Scientist: The site centres on a phenylalanine in a strand of the target, beside a helix. The target is the NI8M subunit of mitochondrial NADH:ubiquinone oxidoreductase from Saccharomycetales, and the binder is a nanobody, numbered sequentially along its chain.

Target: MFSKIVFSNAVKELRFHLSQSGPESVTLKQFLTKNYSAIKSNNPQVPLLVREAHGVSPALYARFDYGRESKFELEGKDLNQINDILKTFAE

Starting nanobody: QVQLVESGGGLVQAGGSLRLSCAASGFTSRIIAMGWYRQAPGKEREFVAAILVSADYTYYADSVKGRFTISRDNAKNTVYLQMNSLKPEDTAVYYCAVLTRVGIPRGLEYDYWGQGTQVTVSS

Predicted complex (target, then binder):
């Protein structure tokens, strides 16, 4: 369904936050269930972390050089929108 | 030649509205993000809003959330800033910026900057 994504070497880590049971994280969980393995296989050198915590909103954190991070709030995003956000890190 | 052409600044009373535009032309690289920054006299330039072009994902400074809206026109590489409920503290020179490398959309490392347009909000 989604095209292959190869991240820029500027991206040092991607970290997803989500709630295991919260309804606002359902779409992000679906996205990861479908796509995590392919994304990781295409980007083996980039840590692709998934963190669960009670009561958290779904989010993506991208880490760059010098510990700098960008946060992307994912509540209300559909599968295509989440994929389009990941494409911003593609070379 | 790369150009960023800003327009829409001016004088407005508190509570009023303005719409800023920035037309980007001459880019041969992919545009990652387009953003707005502002600088008041004696202050550092500060982030206002940004939009990620491929995702239409938007960022706002806390001080403008709910009052300002960033948007863009894909066909023209033009970004807009709709500024509502303006306050005297919004008075500043507003700069358009373009990021062409993968990076942080609310940082100061944008590759290209406009000349700025003055926004003055009177009491």
């Amino acid at each position: 369904m989604f095209s292959k994504i190869v991240f820029s070497n500027a991206v040092k880590e991607l970290r997803f936050h989500l709630s295991q049971s919260g309804p606002e994280s359902v779409t992000l969980k679906q996205f990861l269930t479908k796509n995590y393995s392919a994304i990781k296989s295409n980007n083996p050198q980039v840590p692709l972390l998934v963190r669960e915590a009670h009561g958290v909103s779904p989010a993506l954190y991208a880490r760059f050089d010098y510990g700098r991070e960008s946060k992307f709030e994912l509540e209300g995003k559909d599968l295509n929108q989440i994929n389009d956000i990941l494409k911003t890190f593609a070379e | 030649q790369v150009q960023l052409v800003e327009s829409g600044g001016g004088l407005v009373q508190a509570g009023g509205s303005l719409r800023l535009s920035c037309a980007a032309s001459g880019f041969t690289s992919r545009i990652i993000a387009m953003g707005w920054y502002r600088q008041a006299p004696g202050k550092e330039r500060e982030f206002v809003a940004a939009i990620l072009v491929s995702a239409d994902y938007t960022y706002y400074a806390d001080s403008v959330k709910g009052r300002f809206t960033i948007s863009r026109d894909n066909a023209k590489n033009t970004v807009y800033l709709q500024m509502n409920s303006l306050k005297p503290e919004d008075t500043a020179v507003y700069y358009c910026a373009v990021l062409t490398r993968v990076g942080i959309p609310r940082g100061l490392e944008y590759d290209y900057w406009g000349q700025g347009t003055q926004v003055t909000v009177s009491s």

Colleague: All structures and binding changes here are computed predictions, not measurements. Each variant is compared with the parent, the best design so far.

Scientist: What does Y57K do in CDR2?

Colleague: It ranks far worse. Binder Tyr57 lies against target Phe72, Lys77 and Ile85 and hydrogen-bonds to the Glu73 backbone. Lysine yields no reliable pose, perhaps because it replaces a broad ring with a charge near target Lys77.

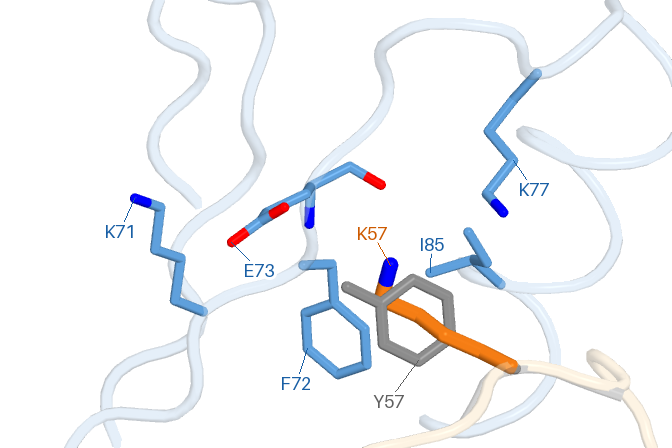
Y57K overlaid on the parent's pose near target Phe72 and Lys77, with the old side chain gray, the new orange and the target blue. Each close-up shows one of several predicted models, with close polar atoms joined by dashes; a bond that most other predictions lack is treated as absent in the text.

Scientist: And Y57R?

Colleague: Predicted binding is again greatly reduced, and the placement is uncertain. Arginine's flat but charged tip seems a poor replacement for an aromatic ring. Tyr57 stays.

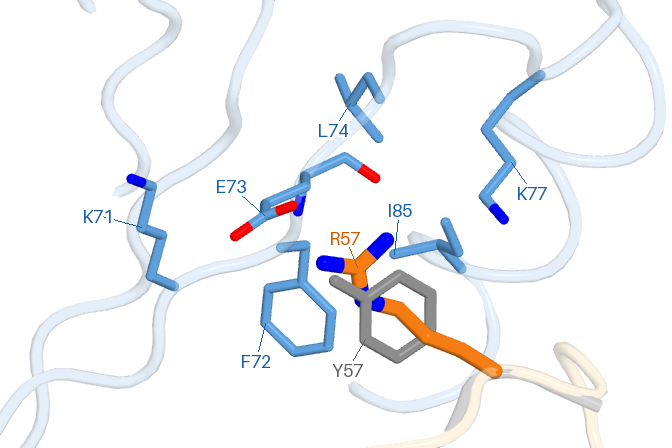
Y57R overlaid on the parent's pose near target Phe72, Lys77 and Ile85.

Scientist: What about S54A, in the same loop?

Colleague: It ranks worse. Binder Ser54 grazes Asp84 and Thr88 on the target helix, while alanine grazes only Asp84. Such faint contacts hardly explain the loss.

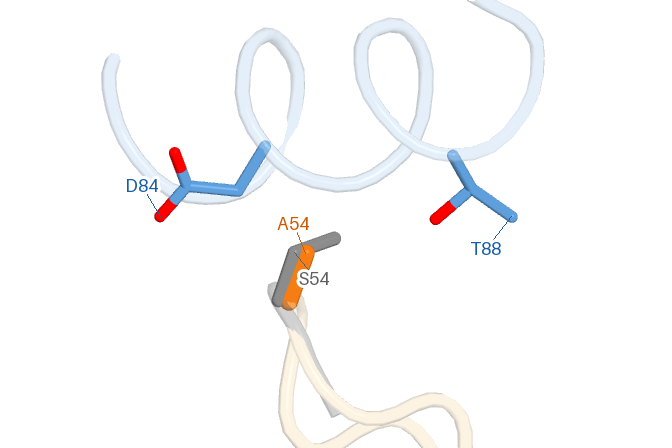
S54A beside target Asp84 and Thr88.

Scientist: How does Y57V/P105T fare?

Colleague: It is predicted to diminish binding sharply. The binder gives up the Tyr57 ring and a CDR3 proline that brushes target Ser70. With no dependable pose and both changed together, blame cannot be divided.

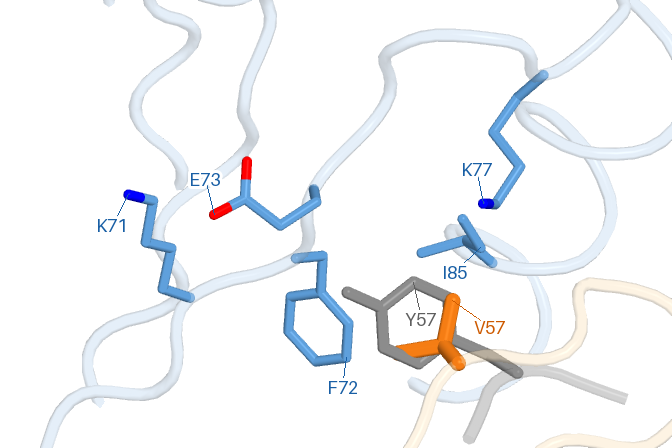
Y57V near target Phe72, Lys77 and Ile85.

Scientist: What happens with I32Y in CDR1?

Colleague: Predicted binding is improved, and this becomes the parent. Binder Ile32 has no stable contact, whereas tyrosine rests on target Thr88, probably thanks to its longer reach. Binder Arg30 gains a hydrogen bond to the Thr88 backbone, although binder Tyr59 stops packing against target Phe72.

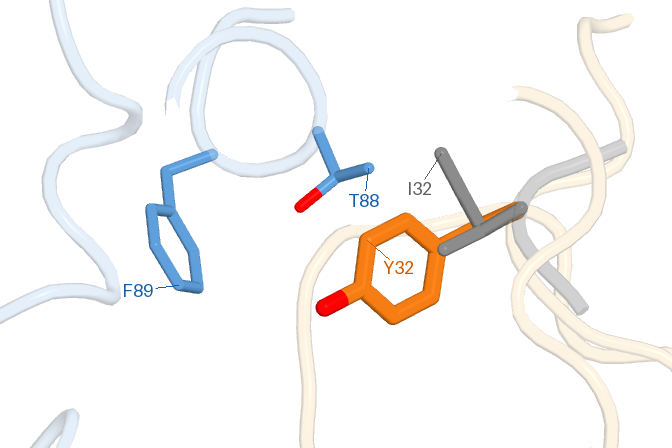
I32Y beside target Thr88 and Phe89.

Scientist: And Y32L?

Colleague: It ranks worse. Leucine still meets target Thr88, and binder Tyr59 returns to target Phe72, but binder Arg30 loses its bond to Thr88. The ring may help position Arg30, so Tyr32 remains.

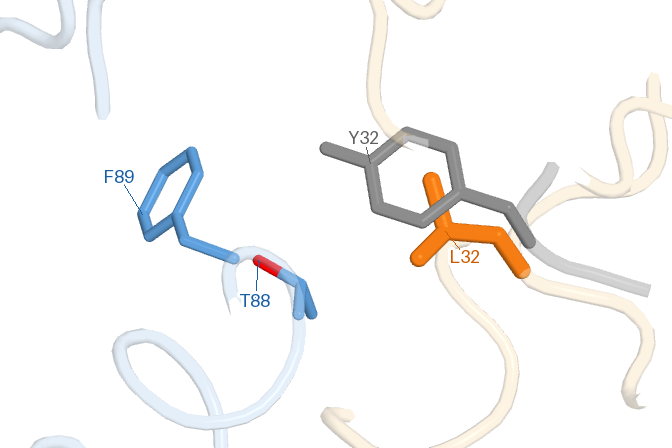
Y32L beside target Thr88 and Phe89.

Scientist: What about R101Y/P105T in CDR3?

Colleague: Predicted binding falls steeply, with no trustworthy pose. Binder Arg101 and Pro105 only skim target Glu91 and Ser70, respectively. Lost charge attraction or altered loop shape might matter, but the contacts cannot settle it.

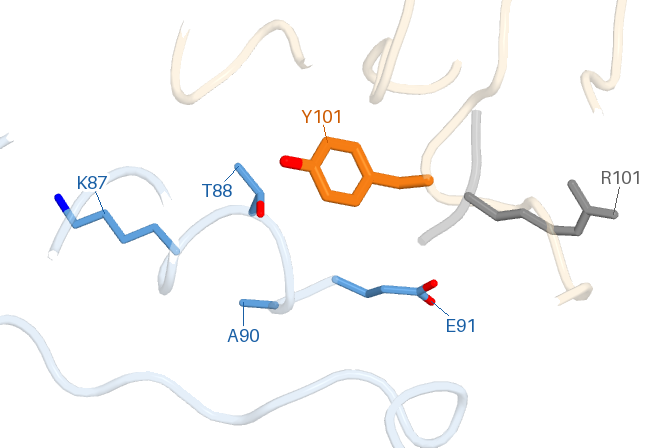
R101Y overlaid on the parent's pose near target Ala90 and Glu91.

Scientist: How about Y32I/D56G?

Colleague: It ranks much worse. Isoleucine only brushes target Thr88, and binder Arg30 shifts its backbone bond from there to target Lys87. Binder position 56 has no lasting contact either way, though glycine could loosen CDR2 and add to the cost of losing tyrosine.

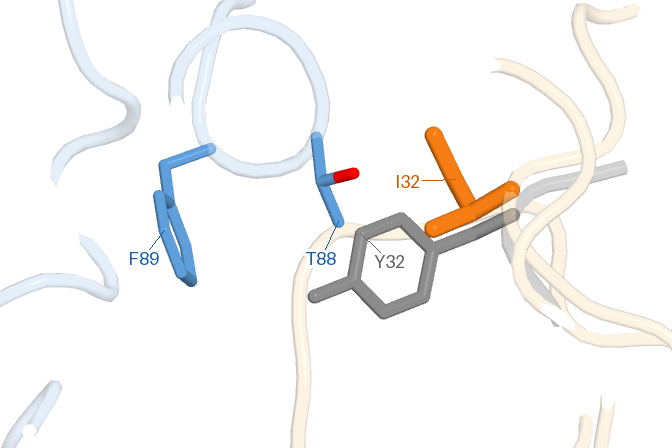
Y32I beside target Thr88 and Phe89.

Scientist: What does R30Y do in CDR1?

Colleague: It is predicted to diminish binding greatly. Binder Arg30 hydrogen-bonds to the backbone of target Thr88 and Ala90, at the end of the helix, where free carbonyls generally welcome a positive donor. Tyrosine likely cannot fill that role, and its pose is unresolved.

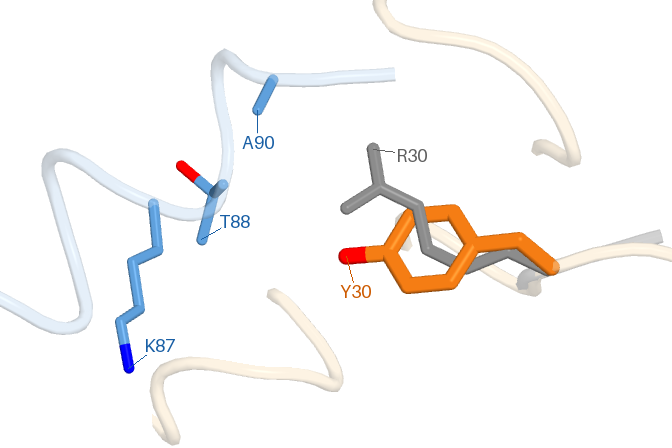
R30Y overlaid on the parent's pose near target Lys87, Thr88 and Ala90.

Scientist: And V102F in CDR3?

Colleague: It ranks far worse. Binder Val102 nestles among target Ser8, Phe64, Phe89 and Glu91, with a backbone hydrogen bond to Glu91. Phenylalanine adds target Ala10 but loses Glu91, and binder Ile104 comes off target Phe64. The ring is probably too bulky.

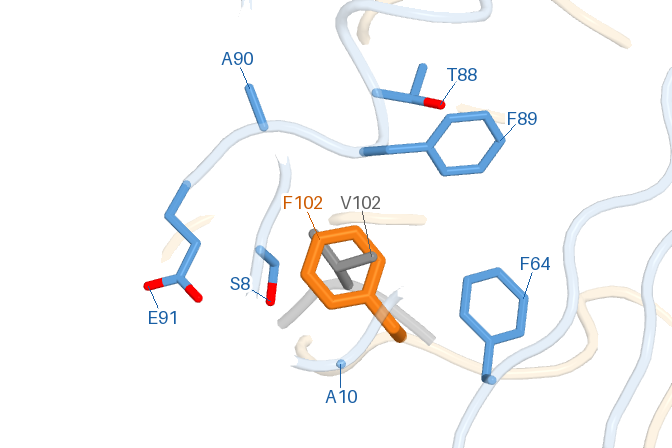
V102F among target Ser8, Ala10, Phe64 and Phe89.

Scientist: What about P105Y?

Colleague: Predicted binding is much reduced, and no convincing pose emerges. Binder Pro105's light touch on target Ser70 explains little, so its value may lie in shaping CDR3.

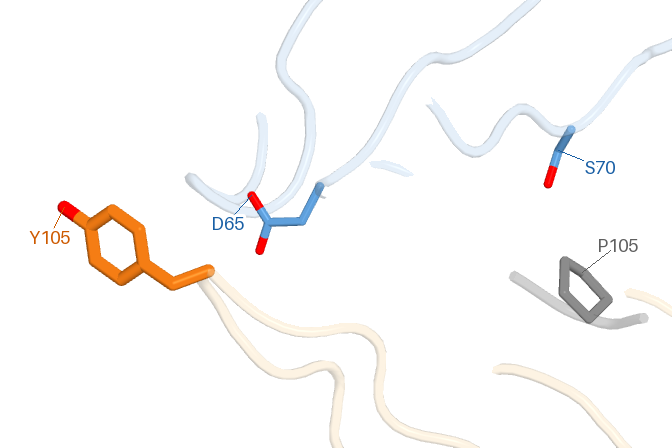
P105Y overlaid on the parent's pose near target Asp65 and Ser70.

Scientist: How does Y59V in CDR2 compare?

Colleague: Predicted binding is essentially unchanged, so the parent stands. Binder Tyr59 hydrogen-bonds to the target Lys71 backbone. Valine has no steady contact, while binder Ile104 picks up target Ser70. That hydrogen bond appears dispensable.

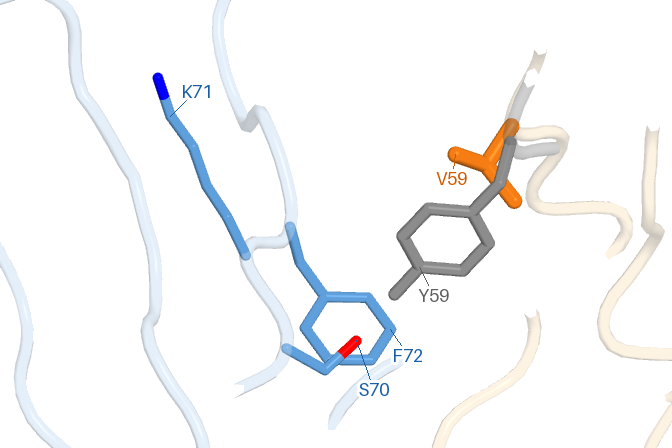
Y59V beside target Ser70, Lys71 and Phe72.

Scientist: And S54R/Y57N?

Colleague: The pair ranks far worse. Binder Arg54 reaches target Lys87 and Thr88, bonding to the Lys87 backbone. Binder Asn57, however, keeps only target Phe72, and binder Ala55 leaves target Asp84. Losing the ring plausibly outweighs the new contacts, though neither substitution is isolated.

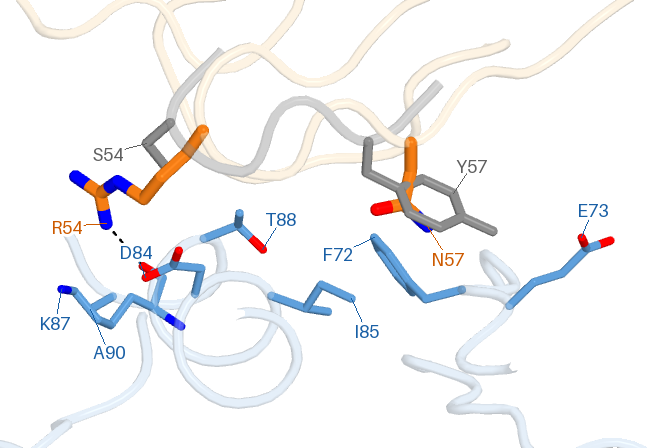
S54R/Y57N near target Phe72, Ile85, Lys87 and Thr88.

Scientist: What about S54L/I104P?

Colleague: It is predicted to boost binding and becomes the parent. Binder Leu54 lies against target Lys87 and Thr88, where serine made only a glancing contact. Binder Pro104 keeps isoleucine's contacts with target Phe64 and Arg68. Binder Tyr59 regains target Phe72, while binder Val102 loses Phe64. Better helix coverage or a stiffer CDR3 could each contribute.

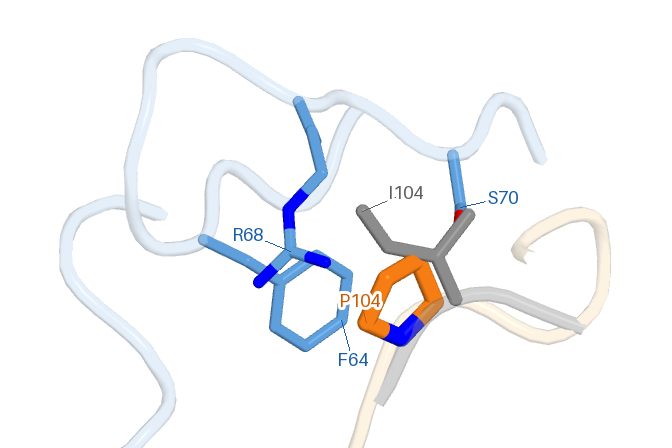
I104P beside target Phe64, Arg68 and Ser70.

Scientist: How does R30T/Y32T fare?

Colleague: Predicted binding drops sharply. In this parent, binder Arg30 and Tyr32 both hydrogen-bond to the target Ala90 backbone. The threonines are presumably too short to reach it, but the pose is too uncertain to tell.

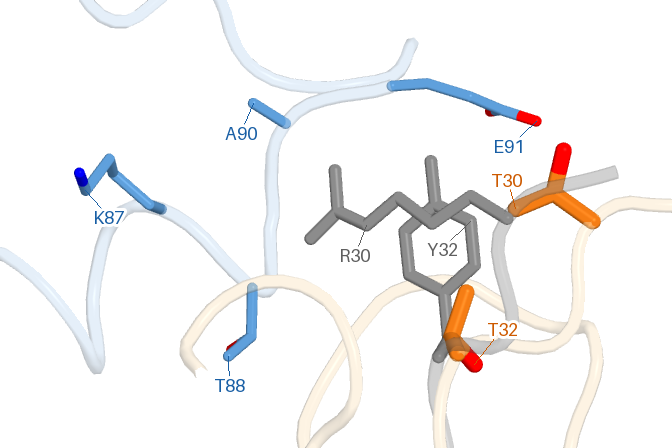
R30T/Y32T near target Thr88, Ala90 and Glu91.

Scientist: And Y59I?

Colleague: It ranks better and is carried forward. Binder Tyr59 packs against target Lys71 and Phe72 and bonds to the Lys71 backbone, whereas isoleucine just grazes Phe72. Meanwhile, binder Leu54 gains target Asp84 and binder Pro105 gains Phe72. The benefit may be indirect, though valine brings none in an earlier parent.

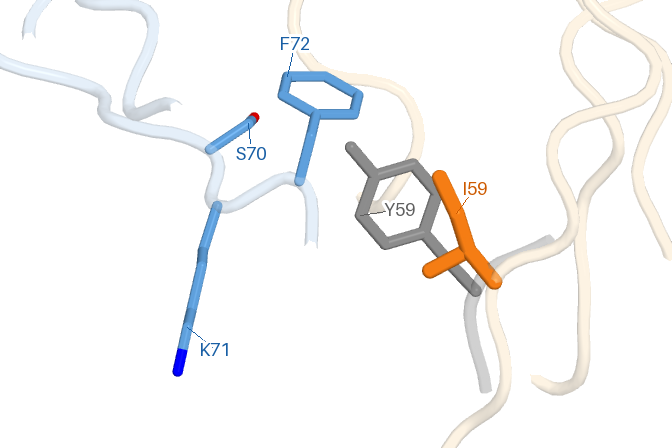
Y59I beside target Ser70, Lys71 and Phe72.

Scientist: What does Y57V/V102I do?

Colleague: It ranks much worse. Binder Val57 keeps target Phe72 and Ile85 but loses Lys77 and the Glu73 bond, while binder Ile102 trades target Ala10 for Glu91. Binder Arg30 and Leu54 let go of target Thr88 and Asp84, respectively. Binder Ile59 settles on Phe72 and binder Lys65 forms a salt bridge with Glu73, apparently without compensating. The missing ring is the likelier cause.

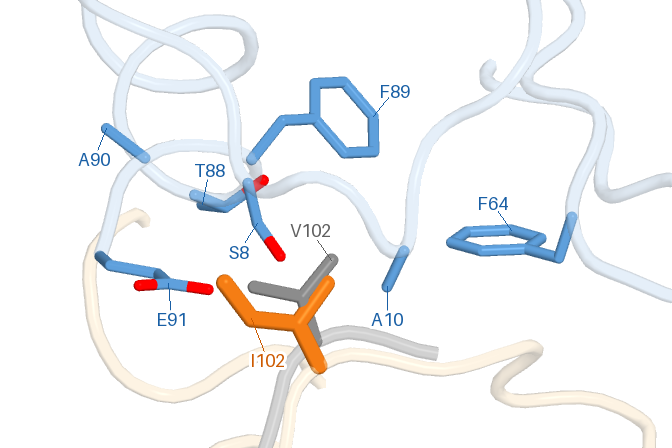
V102I among target Ser8, Ala10, Phe89 and Glu91.

Scientist: What about R30G/L54T?

Colleague: Predicted binding is greatly reduced. Binder Gly30 forfeits the bonds to target Thr88 and Ala90. Binder Thr54 only skims Thr88, where leucine covers target Asp84 and Lys87, and binder Pro105 leaves target Phe72. Both substitutions shorten side chains facing the helix, so either may be responsible.

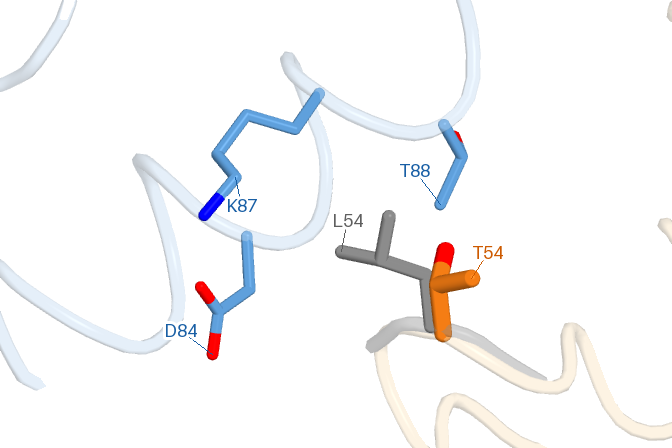
L54T beside target Asp84, Lys87 and Thr88.

Scientist: Which design is best overall?

Colleague: The one carrying I32Y/S54L/Y59I/I104P ranks far better than the start, with a confidently predicted interface.

Final nanobody: QVQLVESGGGLVQAGGSLRLSCAASGFTSRIYAMGWYRQAPGKEREFVAAILVLADYTIYADSVKGRFTISRDNAKNTVYLQMNSLKPEDTAVYYCAVLTRVGPPRGLEYDYWGQGTQVTVSS

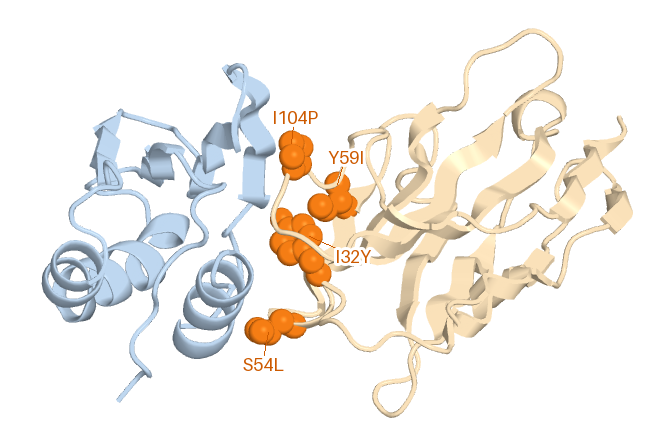
The final complex, with the target pale blue, the binder pale orange and side chains differing from the start as orange spheres.

Scientist: So what does this target want from a binder?

Colleague: The predictions favor nonpolar packing across target Phe72 and the neighbouring helix, edged by backbone hydrogen bonds. In CDR2, that means Tyr57 over target Phe72, Lys77 and Ile85, supported by binder Leu52, Leu54 and Ala55 along the helix, with isoleucine at binder position 59. In CDR1, they favor long, positive Arg30 bonding to the helix end and aromatic Tyr32 against target Thr88.

In CDR3, they favor compact Val102 by target Phe89, Pro104 against target Phe64 and Arg68, and Pro105 by target Phe72. Binder Glu109 forms a salt bridge with target Arg68, though its importance is untested. They disfavor charged or smaller replacements for Tyr57, bulky rings at binder positions 102 and 105, and giving up Arg30 or Tyr32.